Researcher: The target is an integrase zinc-binding domain-containing protein from the fungus Coprinopsis marcescibilis, possibly one domain of it. The binder is an 80-residue minibinder.
Target sequence: MISLENEDSPQGISVPEIIQGQYNKCRFFRTVVHNPHQYKNFDLENDLLYMKLEDGRRVLAIPECKFNGRNIREIIIGEAHSLLAHLGTRKTLDYLTDHVWWKKIGQ
Starting binder sequence: LKKKLKKAMKRFRKKNSALFFILNFTSDESSKRLIKLLKKGPNSEATKEFIELLELFLEYRKENGTSKTFNEIYKELMNQ

The predicted pose of the binder on its target:
Amino acid sequence: MISLENEDSPQGISVPEIIQGQYNKCRFFRTVVHNPHQYKNFDLENDLLYMKLEDGRRVLAIPECKFNGRNIREIIIGEAHSLLAHLGTRKTLDYLTDHVWWKKIGQ
Amino acid sequence: LKKKLKKAMKRFRKKNSALFFILNFTSDESSKRLIKLLKKGPNSEATKEFIELLELFLEYRKENGTSKTFNEIYKELMNQ
């Protein structure tokens, strides 16, 4: 019996497409999405949630969700570590927090 | 330049699909700063590919006078 397997396709990890429907499944982000006027430091644009930083920048909020059994937050951290770990943990975290946000974002 | 950038973007997205979105918000100044930091460290193959991508991206935007994001440019190149 021979099975054909098409399981090695990392091209499908488009973070915006994966997370657009997932905010409602996370208790905190569900509250933010349903009450945007009460959470003025967040903006919802095209079904993506952004957090406004005090310096005027915006970062993409990443809900806890999975793609092919893998946690999206862990995938983001792992890719950043692969590219930036030689710069040290602090600089890797600084890079991540310039672009994304979630509670307890840290390593 | 266009073909090199397209190839580099496809390779990067295949290996780093989650981070690919993050580059969508990188300014030219922050990208130049990141390139300088990456060049100070060890030159792993992943790091060299990332530097090449950022340099091609910045060069493309300079030559084409565009303010389009990284992912917008990717979509245009894939549709050509």
């Amino acid at each position: 019996m021979i099975s054909l397997e098409n399981e090695d396709s990392p091209q499908g990890i488009s973070v915006p497409e994966i997370i657009q429907g997932q905010y409602n499944k996370c208790r905190f982000f569900r509250t933010v999405v349903h009450n945007p006027h009460q959470y003025k430091n967040f903006d919802l644009e095209n079904d993506l949630l952004y957090m406004k930083l005090e310096d005027g920048r915006r970062v993409l909020a990443i809900p806890e969700c999975k793609f092919n059994g893998r946690n999206i937050r862990e995938i983001i951290i792992g890719e950043a570590h692969s590219l930036l770990a030689h710069l040290g943990t602090r600089k890797t975290l600084d890079y991540l927090t310039d672009h994304v946000w979630w509670k307890k974002i840290g390593q | 330049l266009k073909k090199k950038l397209k190839k580099a973007m496809k390779r990067f997205r295949k290996k780093n699909s989650a981070l690919f979105f993050i580059l969508n918000f990188t300014s030219d100044e922050s990208s130049k700063r990141l390139i300088k930091l990456l060049k100070k460290g060890p030159n792993s193959e992943a790091t060299k590919e990332f530097i090449e991508l950022l340099e091609l991206f910045l060069e493309y935007r300079k030559e084409n006078g565009t303010s389009k994001t990284f992912n917008e440019i990717y979509k245009e190149l894939m549709n050509q």
What does the site look like?

Modeller: It is mostly helical and greasy. The target's I72, I75, I76, L83, L84 and L87 offer hydrophobic surface, joined by V15, P16 and L60. Polar and charged groups sit among them: E79, H86, K91, Y95, D98 and H99. In the starting binder, helix 2 does much of the work: F21 packs on V15, P16 and L60, while the backbones of S17, A18 and L19 hydrogen-bond to E79. Structures and outcomes here are all computed, so read every binding effect as a model's prediction, not a laboratory finding.

Researcher: The first candidate combines R13L on helix 1 with L19H and F21V on helix 2. Should R13L/L19H/F21V be considered a downgrade from the incumbent, the starting design?

Modeller: Yes, a large predicted downgrade; the incumbent stays. L19 packs on the target's E79, A80 and L83, and F21 fills the V15, P16 and L60 patch. The candidate has no reliable modelled placement, so its new contacts can't be read. Valine's smaller side chain may fill F21's patch less well, but the three swaps aren't separated.

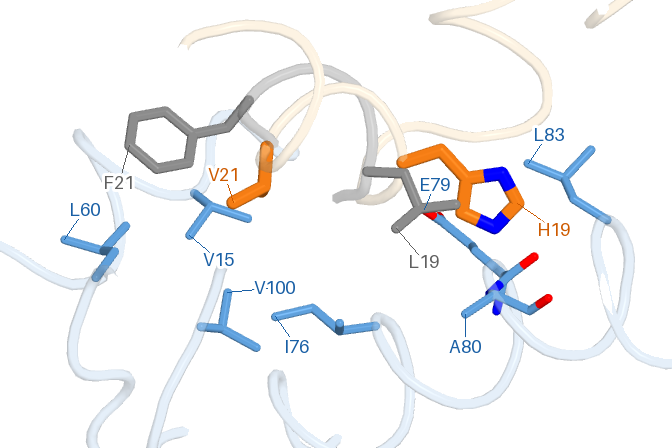
Close-up of L19H and F21V laid onto the earlier design's pose, with old side chains gray, new ones orange and target residues including V15, L60, E79 and L83 blue. The close-ups each come from a single predicted structure, whose polar contacts are dashed; only those that persist from model to model count as bonds in the text.

Researcher: Next, S17M/I22Q, both on helix 2. Does the binder bind the target better with these swaps?

Modeller: No, worse, by prediction, and the incumbent stays. S17 packs on the target's I13, and I22 packs on H99 and V100. Again the model gives no dependable pose. Glutamine is more polar than isoleucine, which may suit V100 poorly, though M17 could equally be involved.

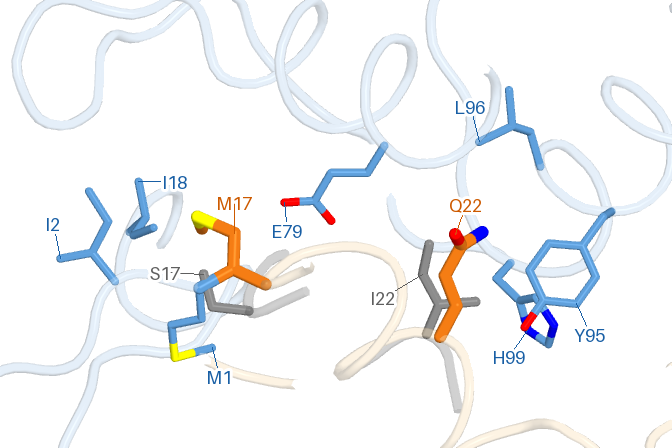
Close-up of S17M and I22Q, with target residues including I18, E79, Y95 and H99.

Researcher: Now N16F/S17P/A18F, running from the loop before helix 2 into its first turn. Does this hurt or help binding to the target?

Modeller: It helps, by a large predicted margin, and becomes the incumbent. N16 touched only the target's L83; F16 packs on E79, S82 and L83. A18 touched I76; F18 reaches V15, F67, I72, I75 and I76, and its backbone keeps the hydrogen bond to E79. P17 loses S17's backbone bond to E79 and makes only slight contact. The likely gain is the added aromatic surface against a hydrophobic site, though the trial doesn't rank the three swaps.

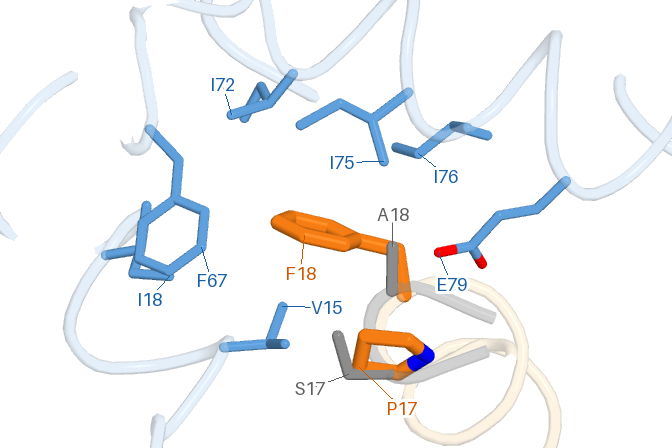
Close-up of A18F and S17P, with target residues including V15, F67, I72, I76 and E79.

Researcher: The next candidate is F25Y/Y74F, on helices 2 and 5. True or false: relative to the incumbent, it would favor binding to the target?

Modeller: False; predicted binding is about the same, so the incumbent stays. Y25 keeps F25's packing on the target's Y50 and adds a hydrogen bond to it. Residue 74 has no steady target contact before or after. The new bond may be offset by a lost contact between the binder's T26 and the target's H99.

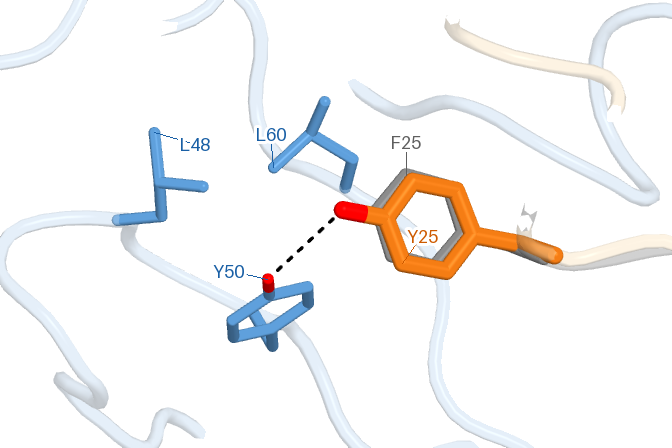
Close-up of F25Y, with target residues L48, Y50 and L60.

Researcher: Then R13K/F21T/Y74D, on helices 1, 2 and 5. Is this candidate a downgrade from the incumbent?

Modeller: Yes, a predicted downgrade, and it isn't carried forward. R13 hydrogen-bonds to the backbone of the target's Q11 and I13; K13 scarcely reaches Q11. F21 gives up V15, P16 and L60, while T21 packs on S14 and hydrogen-bonds to V15's backbone. Threonine's small, more polar side chain probably replaces the lost aromatic packing poorly. The whole pose also shifts, so blame can't be assigned to one swap.

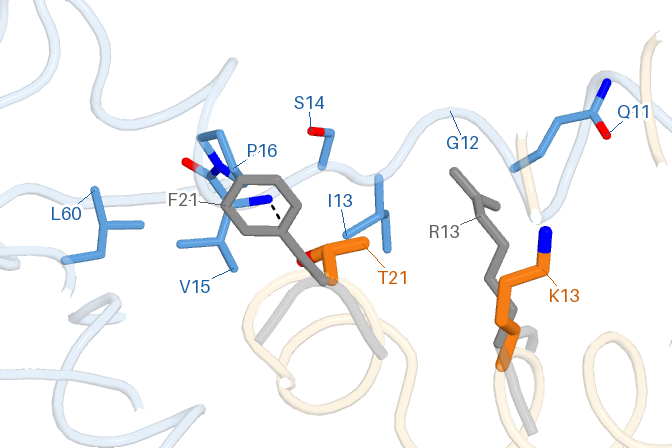
Close-up of F21T and R13K, with target residues including Q11, I13, V15, P16 and L60.

Researcher: F25Y returns, now with T47I on helix 4. Does the binder bind the target better with F25Y/T47I?

Modeller: No, worse, in the model's estimate; the incumbent holds. Y25 packs on the target's Y50 and L60, but makes no hydrogen bond this time. T47 had bonded to L83's backbone and packed on H86; I47 barely meets L83. Isoleucine can't make that side-chain hydrogen bond, a plausible cost, though contacts elsewhere change too.

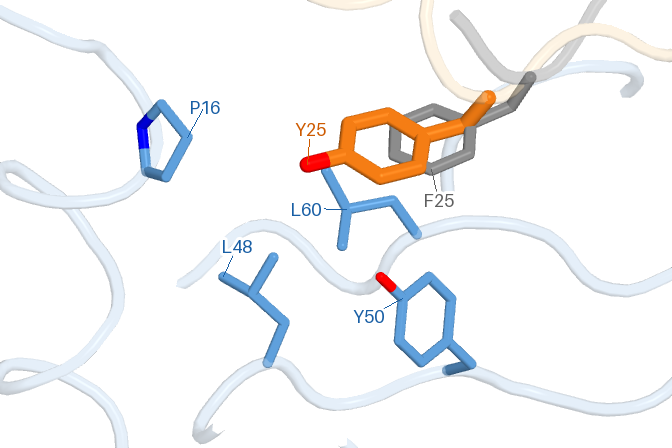
Close-up of F25Y, with target residues P16, L48, Y50 and L60.

Researcher: Consider I22L on helix 2 with L34I and L37E on helix 3. Does I22L/L34I/L37E hurt or help?

Modeller: It helps, by prediction, and becomes the new incumbent. L22 keeps the target's H99 and V100 but drops I76. I34 holds Y95 and adds L84. L37 had packed on L87 and K91; E37 stays against K91 and forms a salt bridge with it. That pairing of opposite charges is a reasonable explanation, but the swaps were not tested apart.

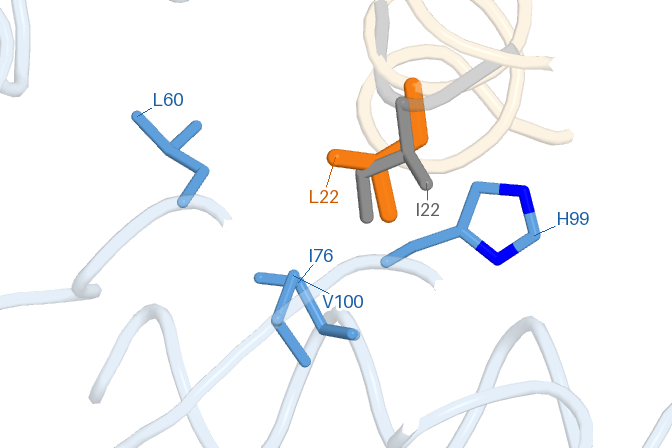
Close-up of I22L, with target residues L60, I76, H99 and V100.

Researcher: Now K10L/F18Y/N43M, on helix 1, helix 2 and a loop. True or false: it would favor binding, relative to the incumbent?

Modeller: False; it is predicted to disfavor binding, so the incumbent stays. Y18 keeps much of F18's packing and the backbone bond to the target's E79, but loses F67. N43's hydrogen bond to H86 disappears, since methionine's side chain is a poor substitute for asparagine's polar one. That loss may matter. Residue 10 has no steady contact either way.

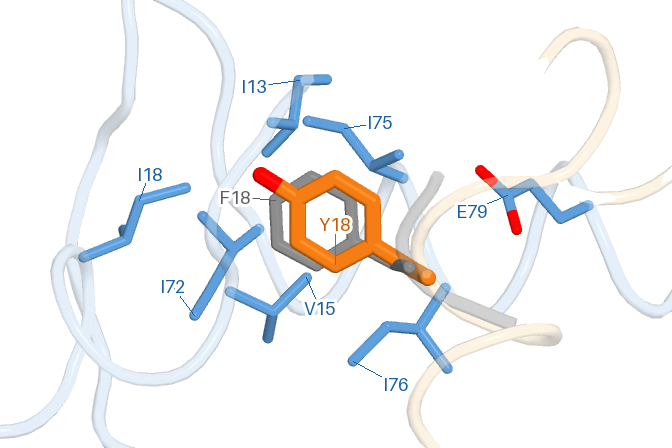
Close-up of F18Y, with target residues including V15, I18, I72, I75, I76 and E79.

Researcher: F12I/L19Y/F50M touches helices 1, 2 and 4. Is it a downgrade from the incumbent?

Modeller: Yes, a large one by prediction; nothing carries forward. F12 packs on the target's L83, and I12 has no steady contact. Y19 gains packing on A80, L83 and Y95 plus a hydrogen bond to Y95, while M50 still packs on L83. The loss of F12's aromatic contact may contribute, but the contacts don't fully explain so large a drop.

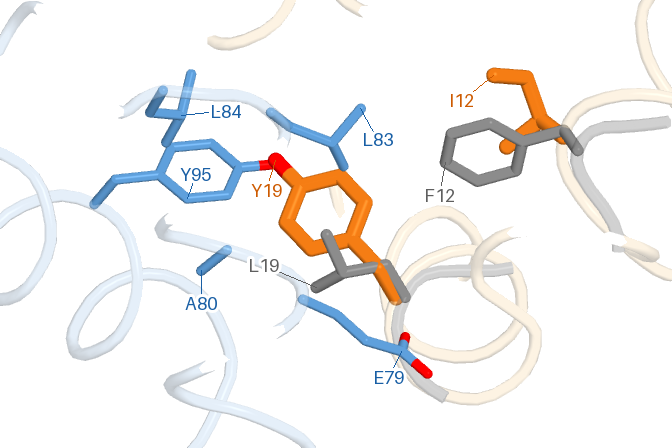
Close-up of L19Y and F12I, with target residues E79, A80, L83, L84 and Y95.

Researcher: Next is K14I on helix 1 with F25Y on helix 2. Does the binder bind the target better with K14I/F25Y?

Modeller: Yes, better, according to the predictions, and this is the new incumbent. Y25 packs on the target's Y50 and L60 and hydrogen-bonds to Y50. K14 barely met Q11, and I14 has no steady contact. Elsewhere, the binder's S30 gains a hydrogen bond to D98. Tyrosine's ring and hydroxyl suit Y50, yet the same swap gave different outcomes in other company, so it can't take sole credit.

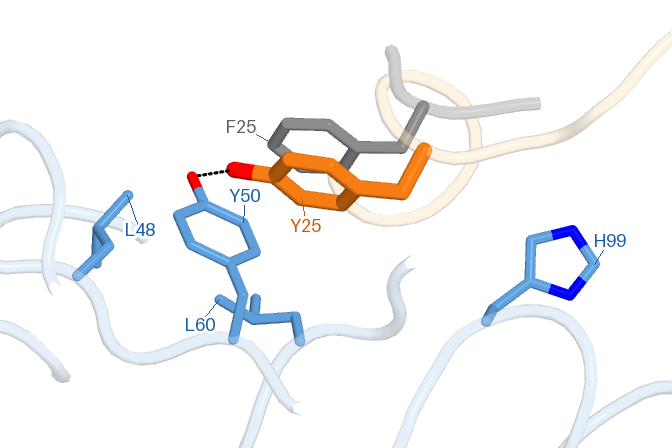
Close-up of F25Y, with target residues L48, Y50, L60 and H99.

Researcher: L38I/F50Y/K75Q spans helices 3, 4 and 5. Does it hurt or help?

Modeller: It hurts, by prediction, and the incumbent stays. I38 still packs on the target's L84 and L87. Y50 keeps L83 and Y95 and gains a hydrogen bond to Y95, but loses L84. K75's faint contacts with S3 and L4 vanish. The pose shifts, and F12 and R13 lose their contacts with L83 and I13, which may outweigh the new bond.

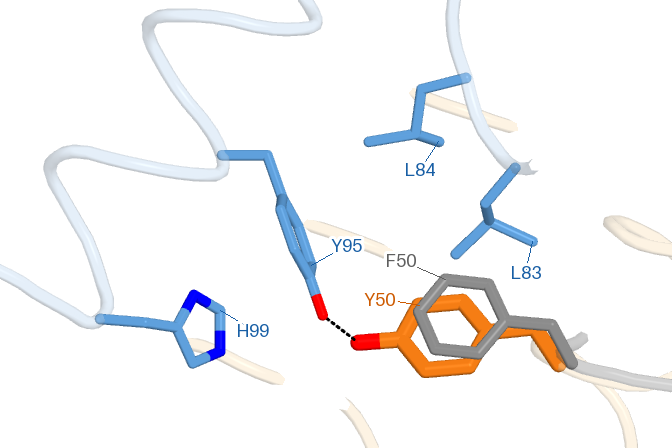
Close-up of F50Y, with target residues L83, L84, Y95 and H99.

Researcher: The next candidate is F21N/T47I/Y74F, on helices 2, 4 and 5. True or false: it would favor binding over the incumbent?

Modeller: False; it is predicted to disfavor binding strongly, and the incumbent stays. N21 hydrogen-bonds to the backbone of the target's I13 and V15 but leaves P16 and L60. I47 packs on L87 and loses T47's bond to L83's backbone. Small, polar asparagine is probably a weak replacement for phenylalanine here, though the pose moves and the swaps arrive together.

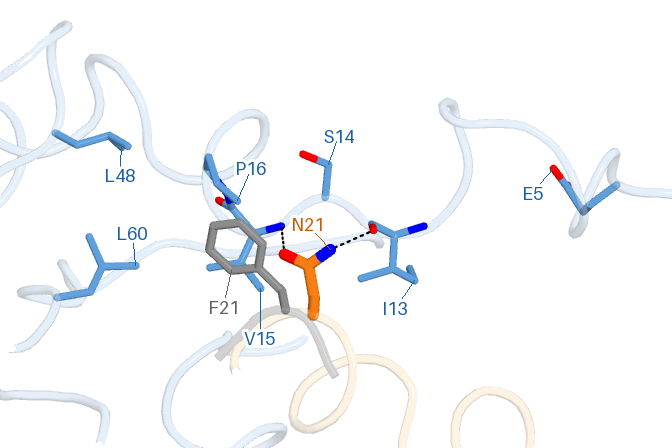
Close-up of F21N, with target residues including I13, S14, V15, P16 and L60.

Researcher: F16H/P17E/L23H covers the loop and helix 2. Is it a downgrade from the incumbent?

Modeller: Yes, a large predicted downgrade, so it is dropped. H16 keeps the target's L83 but loses E79 and S82. E17 still packs on I13 and gains a backbone bond to E79; H23 hydrogen-bonds to Y95. One likely cost is placing E17's negative charge near E79, which is also acidic, but no swap is isolated.

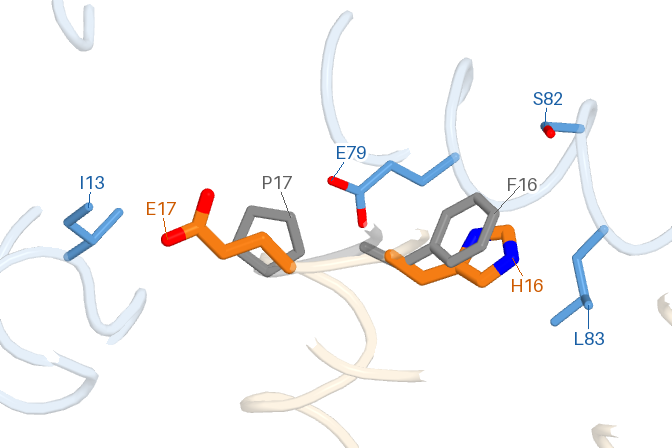
Close-up of P17E and F16H, with target residues I13, E79, S82 and L83.

Researcher: F21N comes back with L38F on helix 3. Does the binder bind the target better with F21N/L38F?

Modeller: No, far worse, by prediction; the incumbent stays. N21 again bonds to the backbone of the target's I13 and V15 while abandoning P16 and L60. F38 keeps L84 and L87 and adds Y95. The pose shifts and Y25 loses Y50 altogether. Losing F21's hydrophobic bulk is again a plausible cause, with L38F a possible contributor.

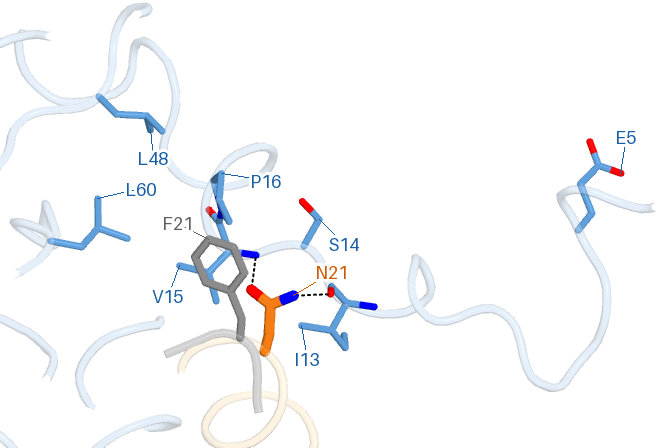
Close-up of F21N, with target residues including I13, V15, P16, L48 and L60.

Researcher: Now R13E/F16H/T26H, on helix 1 and the loops flanking helix 2. Does it hurt or help?

Modeller: It hurts, in the model's view, and the incumbent remains. E13 loses R13's hydrogen bond to the backbone of the target's I13. H16 again keeps only L83. H26 holds H99 and adds contact and a hydrogen bond with Y95. Histidine's smaller, more polar ring may serve position 16 less well than phenylalanine, though R13E could also explain the decline.

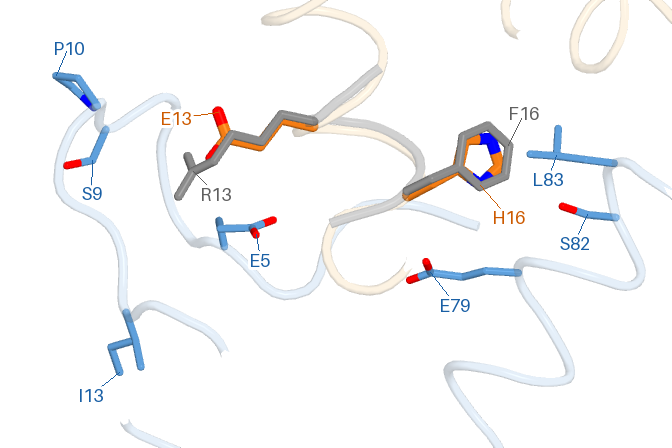
Close-up of F16H and R13E, with target residues including S9, I13, E79, S82 and L83.

Researcher: L19P/P42L/F50L falls on helix 2, a loop and helix 4. True or false: it would favor binding, relative to the incumbent?

Modeller: False; binding is predicted to be strongly disfavored, and the incumbent stays. L19 packs on the target's E79 and bonds to it through its backbone; F50 packs on L83, L84 and Y95; P42 barely meets H86. The candidate's pose is too uncertain to read. Proline lacks the backbone N–H of other residues, which may endanger the bond at 19, but the other swaps could matter too.

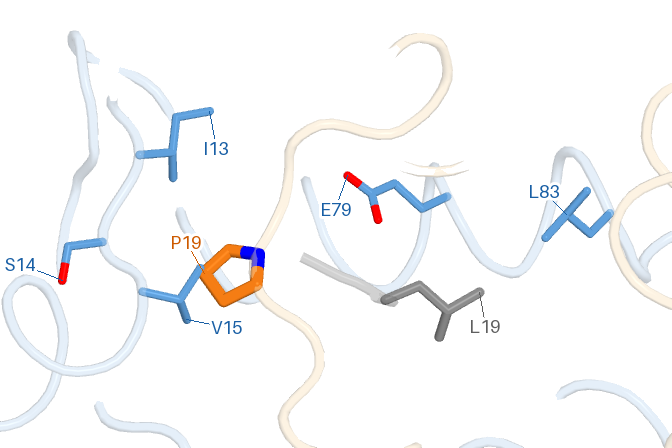
Close-up of L19P laid onto the earlier design's pose, with target residues I13, S14, V15, E79 and L83.

Researcher: And I14L/F21K/L22D, on helices 1 and 2: is it a downgrade from the incumbent?

Modeller: Yes, a large predicted downgrade; the incumbent is unchanged. F21 packs on the target's V15, P16 and L60, and L22 on I76 and V100. I14 has no steady contact to lose. No trustworthy pose emerges. Putting charges at 21 and 22, against largely hydrophobic surface, is the likely problem, without showing which is worse.

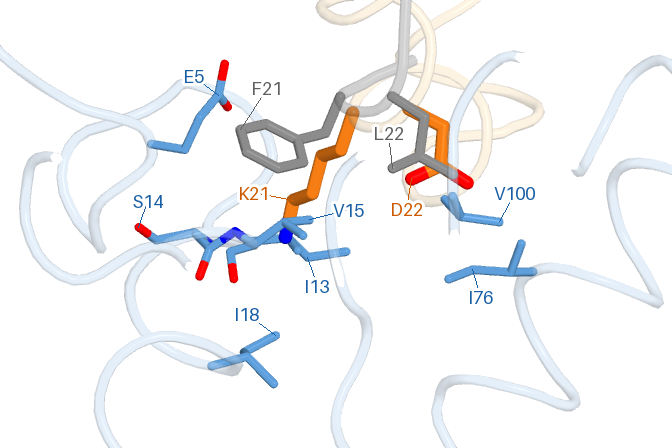
Close-up of L22D and F21K laid onto the earlier design's pose, with target residues including V15, I18, I76 and V100.

Researcher: Which design finishes as the overall best?

Modeller: The K14I/F25Y candidate, which also carries N16F/S17P/A18F and I22L/L34I/L37E. It is predicted to be far better than the starting design, with a confident modelled interface.
Final binder sequence: LKKKLKKAMKRFRIKFPFLFFLLNYTSDESSKRIIKELKKGPNSEATKEFIELLELFLEYRKENGTSKTFNEIYKELMNQ

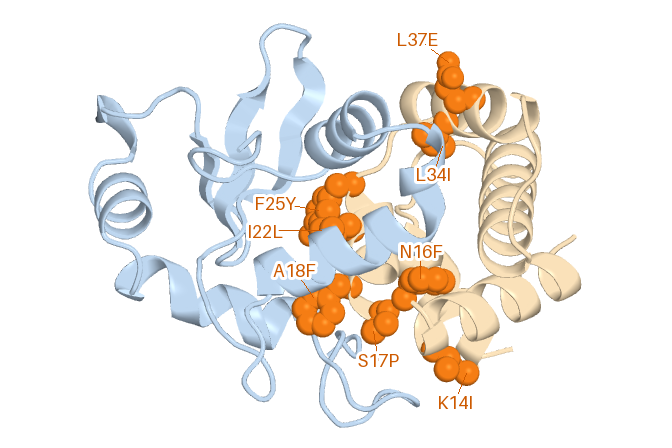
The whole final complex, with the target pale blue, the binder pale orange and side chains that differ from the start shown as orange spheres.

Researcher: So what does this target want from a binder?

Modeller: Above all, the predictions favor a hydrophobic, largely aromatic helix 2. Keep phenylalanine at 21 against the target's V15, P16 and L60: valine, threonine, asparagine and lysine all came with losses, even where asparagine or threonine made new hydrogen bonds. F16 and F18 arrived in the largest gain; histidine at 16 and tyrosine at 18 appeared only in weaker candidates. Leucine is favored at 19 and 22, while polar or charged replacements there accompanied declines.

Researcher: And the more polar positions?

Modeller: Y25 suits the target's Y50, but its benefit depends on the accompanying swaps. At the edges, keep R13 for I13's backbone, N43 for H86, T47 for L83's backbone and E37 for K91. L38 and F50 cover the L83, L84 and Y95 region, and no replacement tried there came out ahead.

Researcher: What should a designer avoid?

Modeller: Avoid trading helix 2's hydrophobic bulk for polarity or charge, and don't count hydrogen bonds alone. P17 gives up a backbone bond to E79 within a much better candidate; E17 regains it within a much worse one. Since most swaps were tested together, these are preferences for whole combinations, not proven contributions of single residues.